# Mutating a minibinder against a Streptomyces HEPN domain protein

The target was the SAV-6107-like HEPN domain-containing protein from Streptomyces.

Target sequence: MSGVGTQPDGAALASVTVRAAAAWFLDQRTLPRHGTVRAFEDGFRRTLGELIPRVEQLAAASPADDVPAKVARDALVEARRRLGQVEAAGLPGEVERVRRIAKSVLALCGHYDVLVRPRARAGVSPSGAEGEGAP

Starting binder sequence: DDDAEVLALLSPELRERMRRELSRRQLRSLLRALRRIAREIGPRNRRARRAIIAFNAYVYLARVAEAEDDD

This is the structural model for those sequences.
């Protein structure tokens, strides 16, 4: 009886891609064009929409005293707060708002990577999926 | 080179998804937007250009998929 070891995968396909986009947005020394800011905001919000529930699920599956899971839950609170921030009146304020969202994207990508990997657990697949890692 | 340079920045798999999942109008619109973003990124960040172009293409594909499901 194999049980229910079959599992969801599907890291956001673009962990490398998402990090590159967030890093680039955060590295800009001049203000990007309004259309560019909107495109990146849309992408970051969609990324967080997928990443937040996955990080929550991984944190909930971790032991109650698991420090990485506790830190991840704090980052989840911050990410949700940032997603709820009101749009600013001008481009500089909008860029700063979206920069904060980009920071949460990077943070949750990191937390996802830590939580999805088998930590100090040899021989046990954390999600059960092998062909394609849980992410 | 209107679209050729942008298409060269995308993986074959992503290009195939775009052809399969988007109408001709949507594909033209996406490629136009990707050209604009590529210019804003600039040529000195080729590795970043590939990643950011892929990011925006995947976002567009997701938006189209959600519109077909929700609307």
């Amino acid at each position: 009886m194999s049980g229910v070891g079959t599992q969801p995968d599907g890291a956001a396909l673009a962990s490398v891609t998402v990090r590159a986009a967030a890093a680039w947005f955060l590295d800009q020394r001049t203000l990007p064009r309004h259309g560019t800011v909107r495109a990146f905001e849309d992408g970051f919000r969609r990324t967080l929409g997928e990443l937040i529930p996955r990080v929550e699920q991984l944190a909930a599956a971790s032991p109650a005293d698991d420090v990485p899971a506790k830190v991840a839950r704090d980052a989840l609170v911050e990410a949700r707060r940032r997603l709820g921030q009101v749009e600013a009146a001008g481009l500089p304020g909008e860029v700063e708002r979206v920069r904060r969202i980009a920071k949460s994207v990077l943070a949750l990508c990191g937390h996802y990577d830590v939580l999805v990997r088998p930590r100090a657990r040899a021989g046990v697949s954390p999600s059960g999926a092998e062909g394609e890692g849980a992410p | 080179d209107d679209d050729a340079e942008v298409l060269a920045l995308l993986s074959p798999e992503l290009r195939e998804r775009m052809r399969r999942e988007l109408s001709r109008r949507q594909l033209r619109s996406l490629l136009r937007a990707l050209r604009r973003i590529a210019r804003e990124i600039g040529p000195r960040n080729r590795r970043a250009r590939r990643a950011i172009i892929a990011f925006n293409a995947y976002v567009y594909l997701a938006r189209v998929a959600e519109a077909e499901d929700d609307d």

All structures and effects described here were computed, by predicting each complex and assessing its interface, rather than measured.

## Round 1: D2T/E40R

D2T/E40R was predicted to weaken binding greatly. The binder's Asp2 had no consistent contact, and its Glu40 only grazed target Trp24, Arg33 and Thr36. The variant could not be placed reliably on the target, a result those sparse contacts did not explain. The starting design remained the incumbent, the best so far.

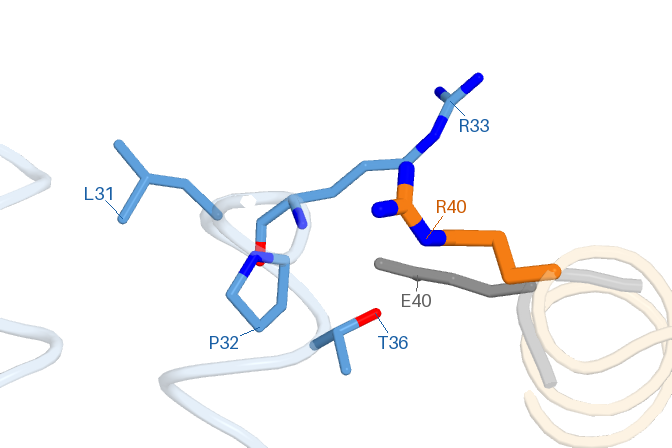
E40R overlaid on the earlier pose, with the old side chain gray, the new one orange, and target Leu31, Pro32, Arg33 and Thr36 blue. In every panel, a dashed line is a polar contact in that particular model; the text follows the consensus of the predictions, so the two can differ.

## Round 2: F55V

F55V was expected to reduce affinity sharply and was discarded. On binder helix 4, Phe55 had rested against target Thr17, Val18, Ala21, Phe40, Gly43 and Phe44. Valine yielded no dependable pose, probably because it cannot cover this largely nonpolar patch as an aromatic ring can.

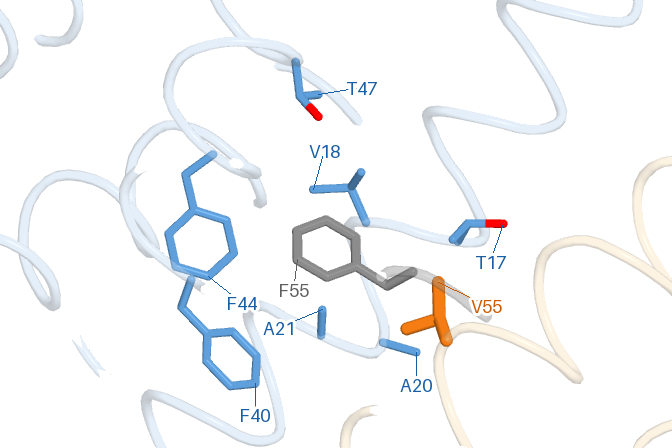
F55V among target Thr17, Val18, Ala21, Phe40 and Phe44.

## Round 3: N56L

N56L was predicted to strengthen binding and gave a new incumbent. Asn56, on binder helix 4, had only brushed target Ala39 and Phe40, whereas leucine settled against Ala39. A hydrocarbon side chain likely suited this nonpolar surface better than an amide, which is costly to bury without hydrogen-bond partners.

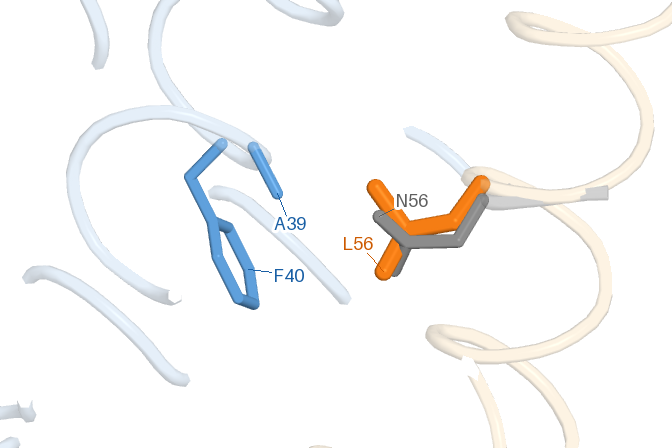
N56L beside target Ala39 and Phe40.

## Round 4: E40R/A48L

Together, E40R/A48L were expected to enhance affinity, and both were kept. In the incumbent's model, Glu40 on binder helix 3 had formed a salt bridge with target Arg33 and hydrogen-bonded to Thr36. Arginine instead lay against target Trp24 and Pro32 and hydrogen-bonded to Gln28 and Thr30. On binder helix 4, Leu48 reached target Ala20 and Trp24, where alanine had made no lasting contact. Either mutation could have supplied the gain, and the contrast with round 1 showed how much E40R's context mattered.

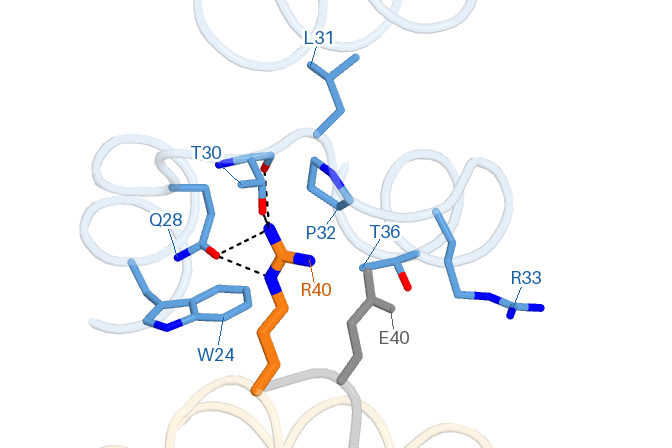
E40R with target Trp24, Gln28, Thr30, Pro32 and Arg33.

## Round 5: L22M/A33V/R36E

Stronger binding was predicted for L22M/A33V/R36E, which became the incumbent. On binder helix 3, Arg36 had held a positive charge near target Arg33. Glutamate plausibly relieved that repulsion, and it hydrogen-bonded to the target's Arg33 backbone and Thr36. Binder Val33 added packing against Thr36, while binder loop position 22 stayed out of contact. The individual contributions could not be separated.

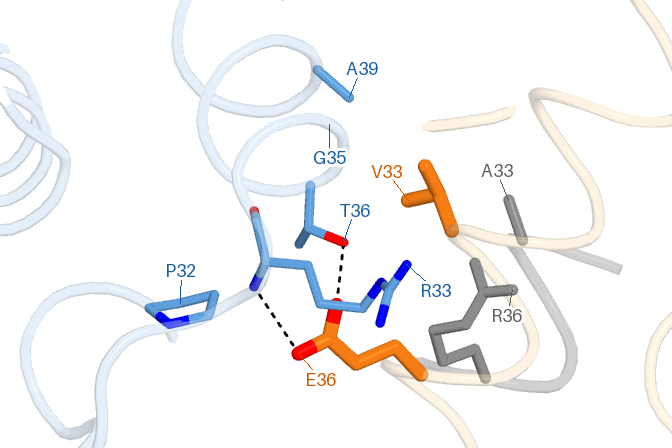
R36E and A33V near target Pro32, Arg33 and Thr36.

## Round 6: R40Q/F55M/E66R

R40Q/F55M/E66R was predicted to weaken binding severely and was dropped. No trustworthy pose emerged. The binder had given up the hydrogen-bonding Arg40, the Phe55 ring and the Glu66 salt bridge to target Arg46, so several causes were possible.

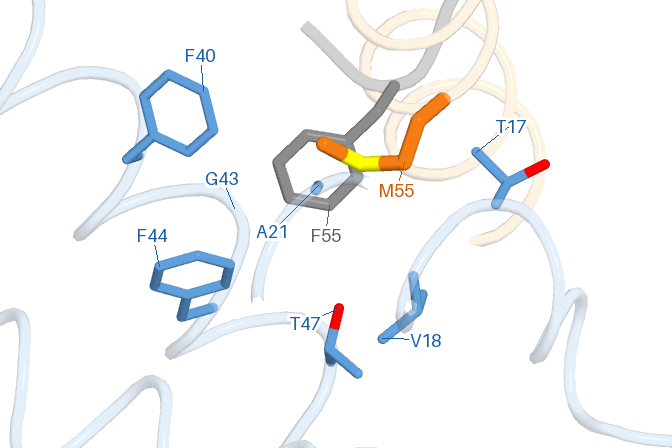
F55M among target Val18, Ala21, Phe40 and Phe44.

## Round 7: I37Q/I52V

I37Q/I52V was expected to enhance affinity and was carried forward. Ile37, on binder helix 3, had leaned on target Trp24 and Phe40. Glutamine hydrogen-bonded to target Trp24 and Gln28 while touching Thr36 and Phe40, suggesting that this partly aromatic site also had room for polar chemistry. The binder's smaller Val52 retained target Trp24 and Phe40 but lost Ala21. Neither mutation was tested alone here.

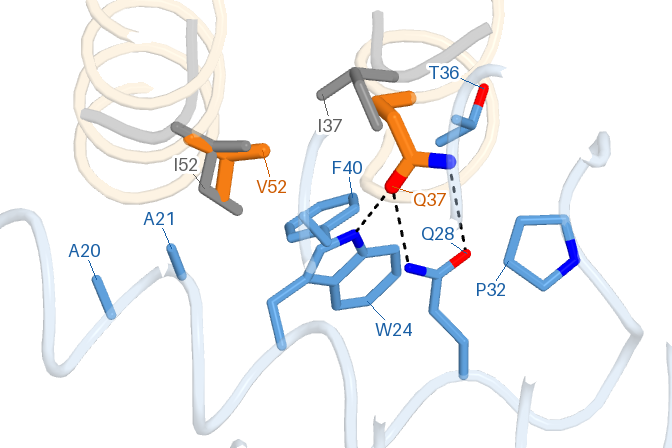
I37Q and I52V with target Ala21, Trp24, Gln28, Thr36 and Phe40.

## Round 8: R32Y

A large loss of affinity was expected from R32Y, so the incumbent stood. Arg32, on binder helix 3, had sat near target Arg33, and removing a like charge might have seemed helpful. Yet tyrosine left the complex without a credible arrangement, for reasons the contacts did not reveal.

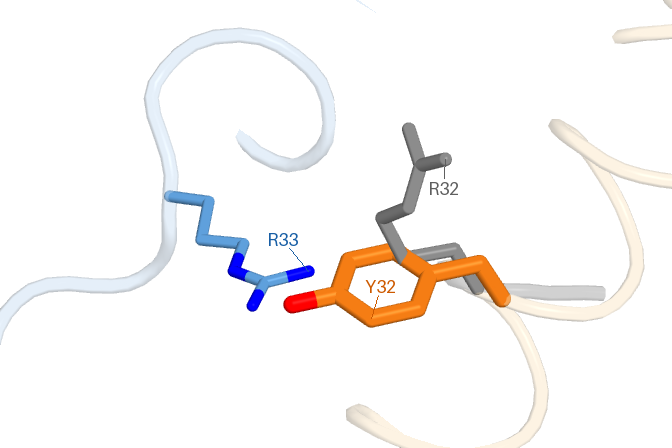
R32Y overlaid on the earlier pose beside target Arg33.

## Round 9: L34I/R44E

L34I/R44E left predicted binding about the same and was not adopted. Neither binder position, 34 in helix 3 or 44 in a loop, engaged the target consistently before or after.

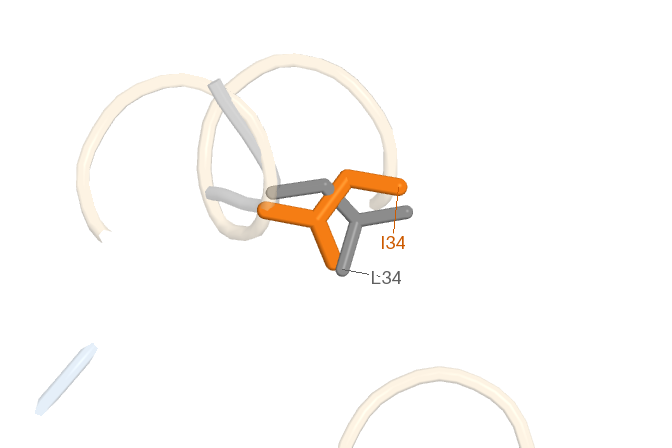
L34I, with no target residue near enough to draw.

## Round 10: L56K

L56K was predicted to weaken binding drastically and was rejected. Binder Leu56 had covered target Ala39 and Phe40, and lysine gave no reliable pose. Burying a charge there was probably costly, consistent with leucine also outperforming polar asparagine.

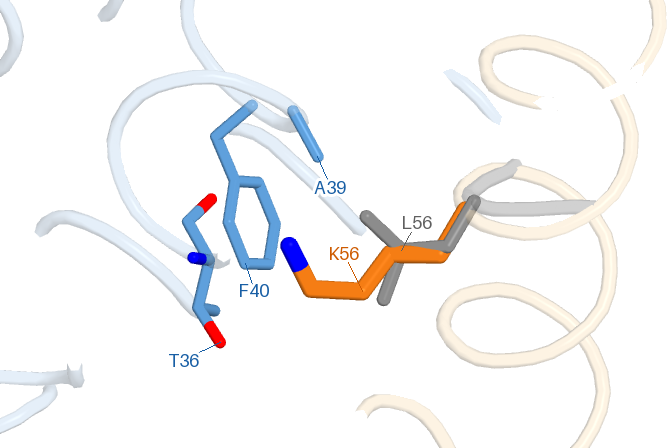
L56K overlaid on the earlier pose near target Thr36, Ala39 and Phe40.

## Round 11: A62I/R63K

A62I/R63K was expected to reduce affinity, leaving the incumbent in place. On binder helix 4, Ile62 touched target Arg46 as alanine had. Binder Lys63 preserved the salt bridge to target Asp42 but lost arginine's contact with Ala39 and its hydrogen bond to the Arg38 backbone. Charge alone may not have replaced arginine, although the bulkier isoleucine could also have contributed.

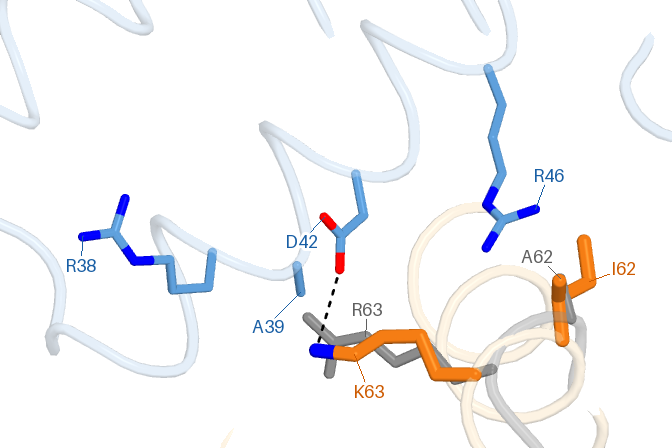
R63K and A62I with target Arg38, Ala39, Asp42 and Arg46.

## Round 12: R25E/L34I/E68R

Expected affinity was essentially unchanged by R25E/L34I/E68R, and the incumbent stayed. These positions on binder helices 3 and 4 had no persistent target contacts in either design, which probably explained why even charge reversals were tolerated.

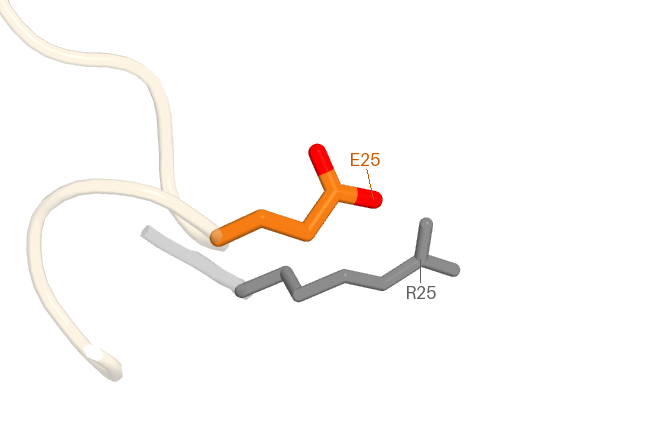
R25E, with no target residue within drawing distance.

## Round 13: Q37F

Q37F was predicted to weaken binding and was set aside. Phenylalanine met target Trp24 but lacked glutamine's hydrogen bonds to Trp24 and Gln28. Binder Val52 and Leu56 also lost contact with target Trp24 and Ala39, respectively. This single mutation suggested that glutamine's polar bonds and fit mattered more than added hydrophobic bulk.

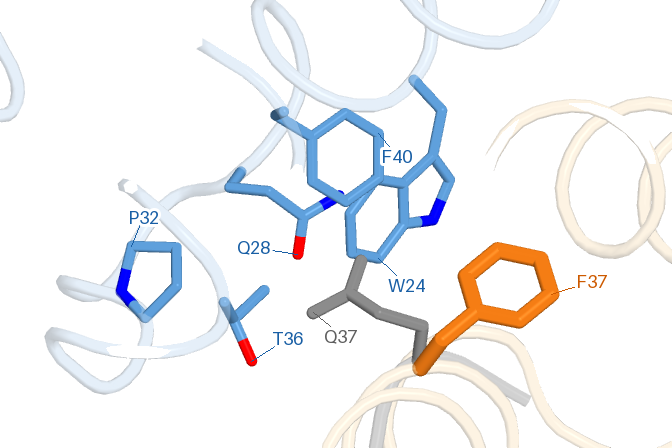
Q37F near target Trp24, Gln28, Thr36 and Phe40.

## Round 14: I41L/E66V

Much weaker binding was predicted for I41L/E66V, which was discarded. Binder Ile41 had rested on target Trp24, and binder Glu66 had paired with target Arg46. The variant's placement was uncertain, and the altered shape at 41, the missing charge at 66 or both could have been responsible.

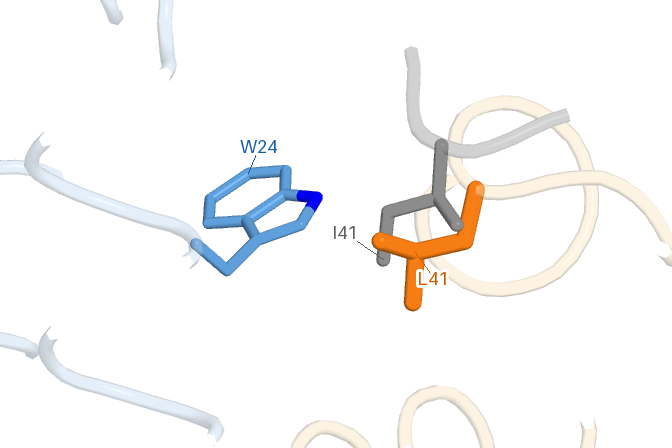
I41L beside target Trp24.

## Round 15: I41V/F55R

I41V/F55R was expected to reduce affinity greatly and was not kept. It produced no convincing pose. Arginine seemed a poor match for the nonpolar patch under binder Phe55, but shortening binder Ile41 beside target Trp24 may also have hurt.

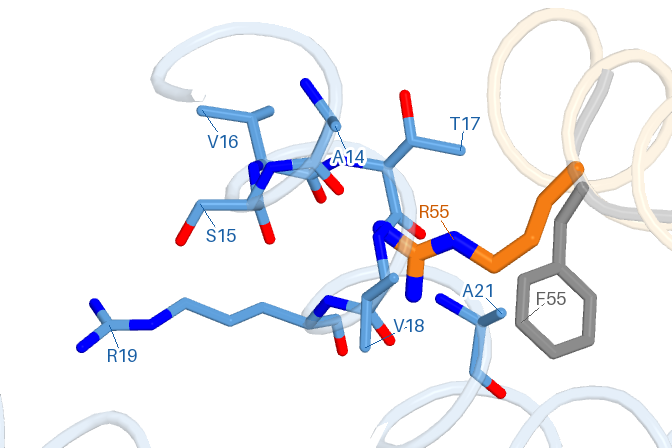
F55R overlaid on the earlier pose near target Thr17, Val18, Arg19 and Ala21.

## Round 16: L27R

L27R made no appreciable difference to predicted binding, and the incumbent held. Neither leucine nor arginine at this site on binder helix 3 made sustained contact with the target.

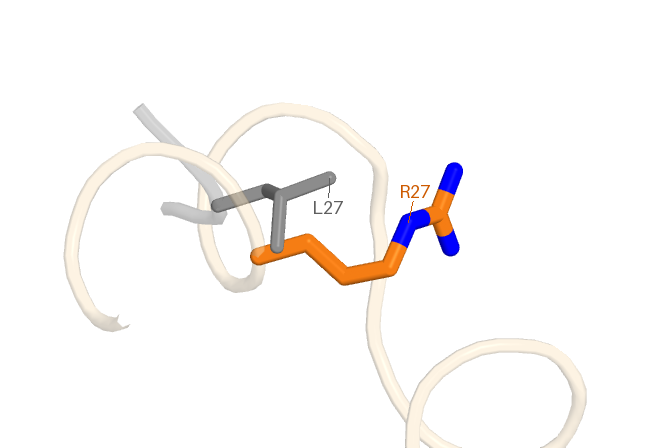
L27R, with no target residue close enough to show.

## Round 17: Q37I/R40Q/L48R

Q37I/R40Q/L48R was predicted to weaken binding and was dropped. All three new side chains touched target Trp24, and binder Arg48 gained a salt bridge to target Asp27. That apparently failed to offset the losses, which included the hydrogen bonds from binder positions 37 and 40 and some packing by binder Val33 and Glu36.

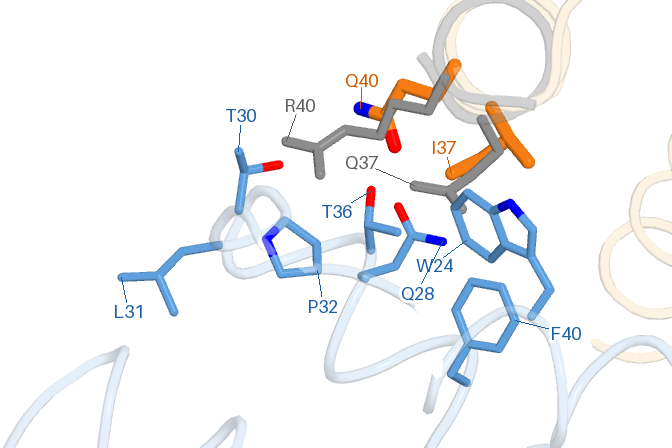
R40Q and Q37I with target Trp24, Gln28, Thr30 and Leu31.

## Round 18: Q37L/R40K/E66M

A steep fall in affinity was expected for Q37L/R40K/E66M, so it was rejected. Binder Leu37 and Lys40 still lay against target Trp24, but the hydrogen bonds to Trp24, Gln28, Thr30 and Leu31 disappeared. Binder Met66 merely skimmed target Arg46, with no salt bridge. Losing polar contacts on both helices may have compounded the damage.

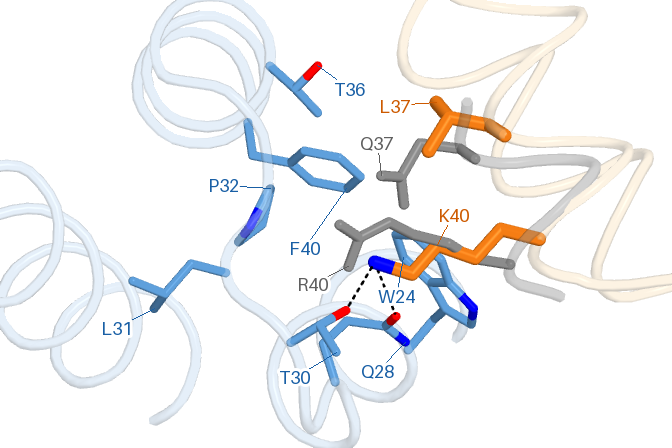
R40K and Q37L with target Trp24, Gln28, Thr30 and Leu31.

## Round 19: R40Y/F55R/E66M

R40Y/F55R/E66M was predicted to weaken binding profoundly, and the incumbent remained. As in round 6, replacing the binder's hydrogen-bonding arginine, aromatic anchor and salt-bridging glutamate together left no dependable pose and no way to divide the blame.

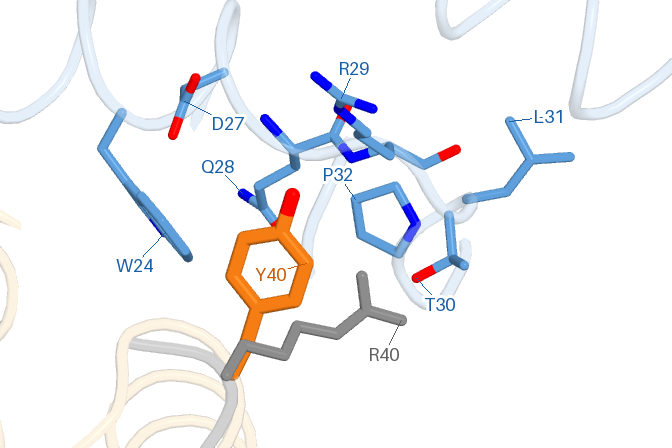
R40Y overlaid on the earlier pose near target Trp24, Gln28, Thr30 and Leu31.

## The final design and what the target wants

The best design came from round 7 and carried L22M/A33V/R36E/I37Q/E40R/A48L/I52V/N56L. It was predicted to bind far more strongly than the starting design, with a confidently modelled interface.

Final binder sequence: DDDAEVLALLSPELRERMRREMSRRQLRSLLRVLREQARRIGPRNRRLRRAVIAFLAYVYLARVAEAEDDD

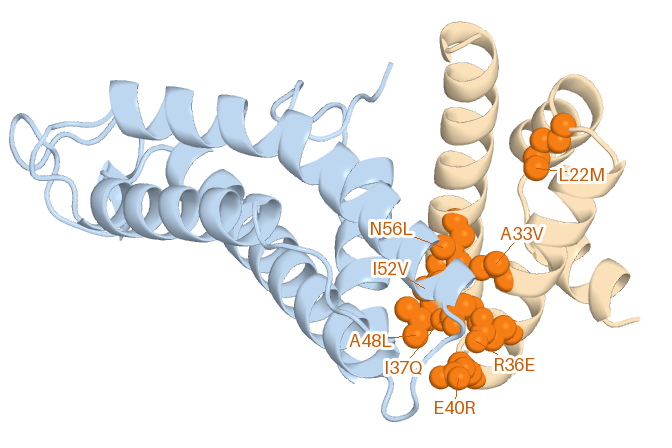
The final complex, with the target pale blue, the binder pale orange and side chains that differ from the start as orange spheres.

On binder helix 4, the predictions favored a hydrophobic core built around Phe55, whose ring covered target Val18, Ala21, Phe40, Gly43 and Phe44. Binder Leu56 extended it over target Ala39 and Phe40. Single mutations supported both choices. The binder's aliphatic Leu48 and Val52, with Ile41 from helix 3, gathered around target Trp24.

On binder helix 3, they favored hydrogen-bonding side chains: Gln37 for target Trp24 and Gln28, Arg40 for the target loop at Gln28, Thr30 and Leu31, and Glu36 for target Arg33 and Thr36. Near the end of helix 4, they favored complementary charges, with binder Arg63 opposite target Asp42 and binder Glu66 opposite target Arg46. Apart from Gln37, these preferences rested on combined mutations and were less certain.

The predictions argued against shrinking binder position 55, putting positive charge at 55 or 56, trading the polar contacts for hydrophobic ones, or assuming that lysine could stand in for arginine. They also disfavored tyrosine in place of binder Arg32, although the contacts offered no reason.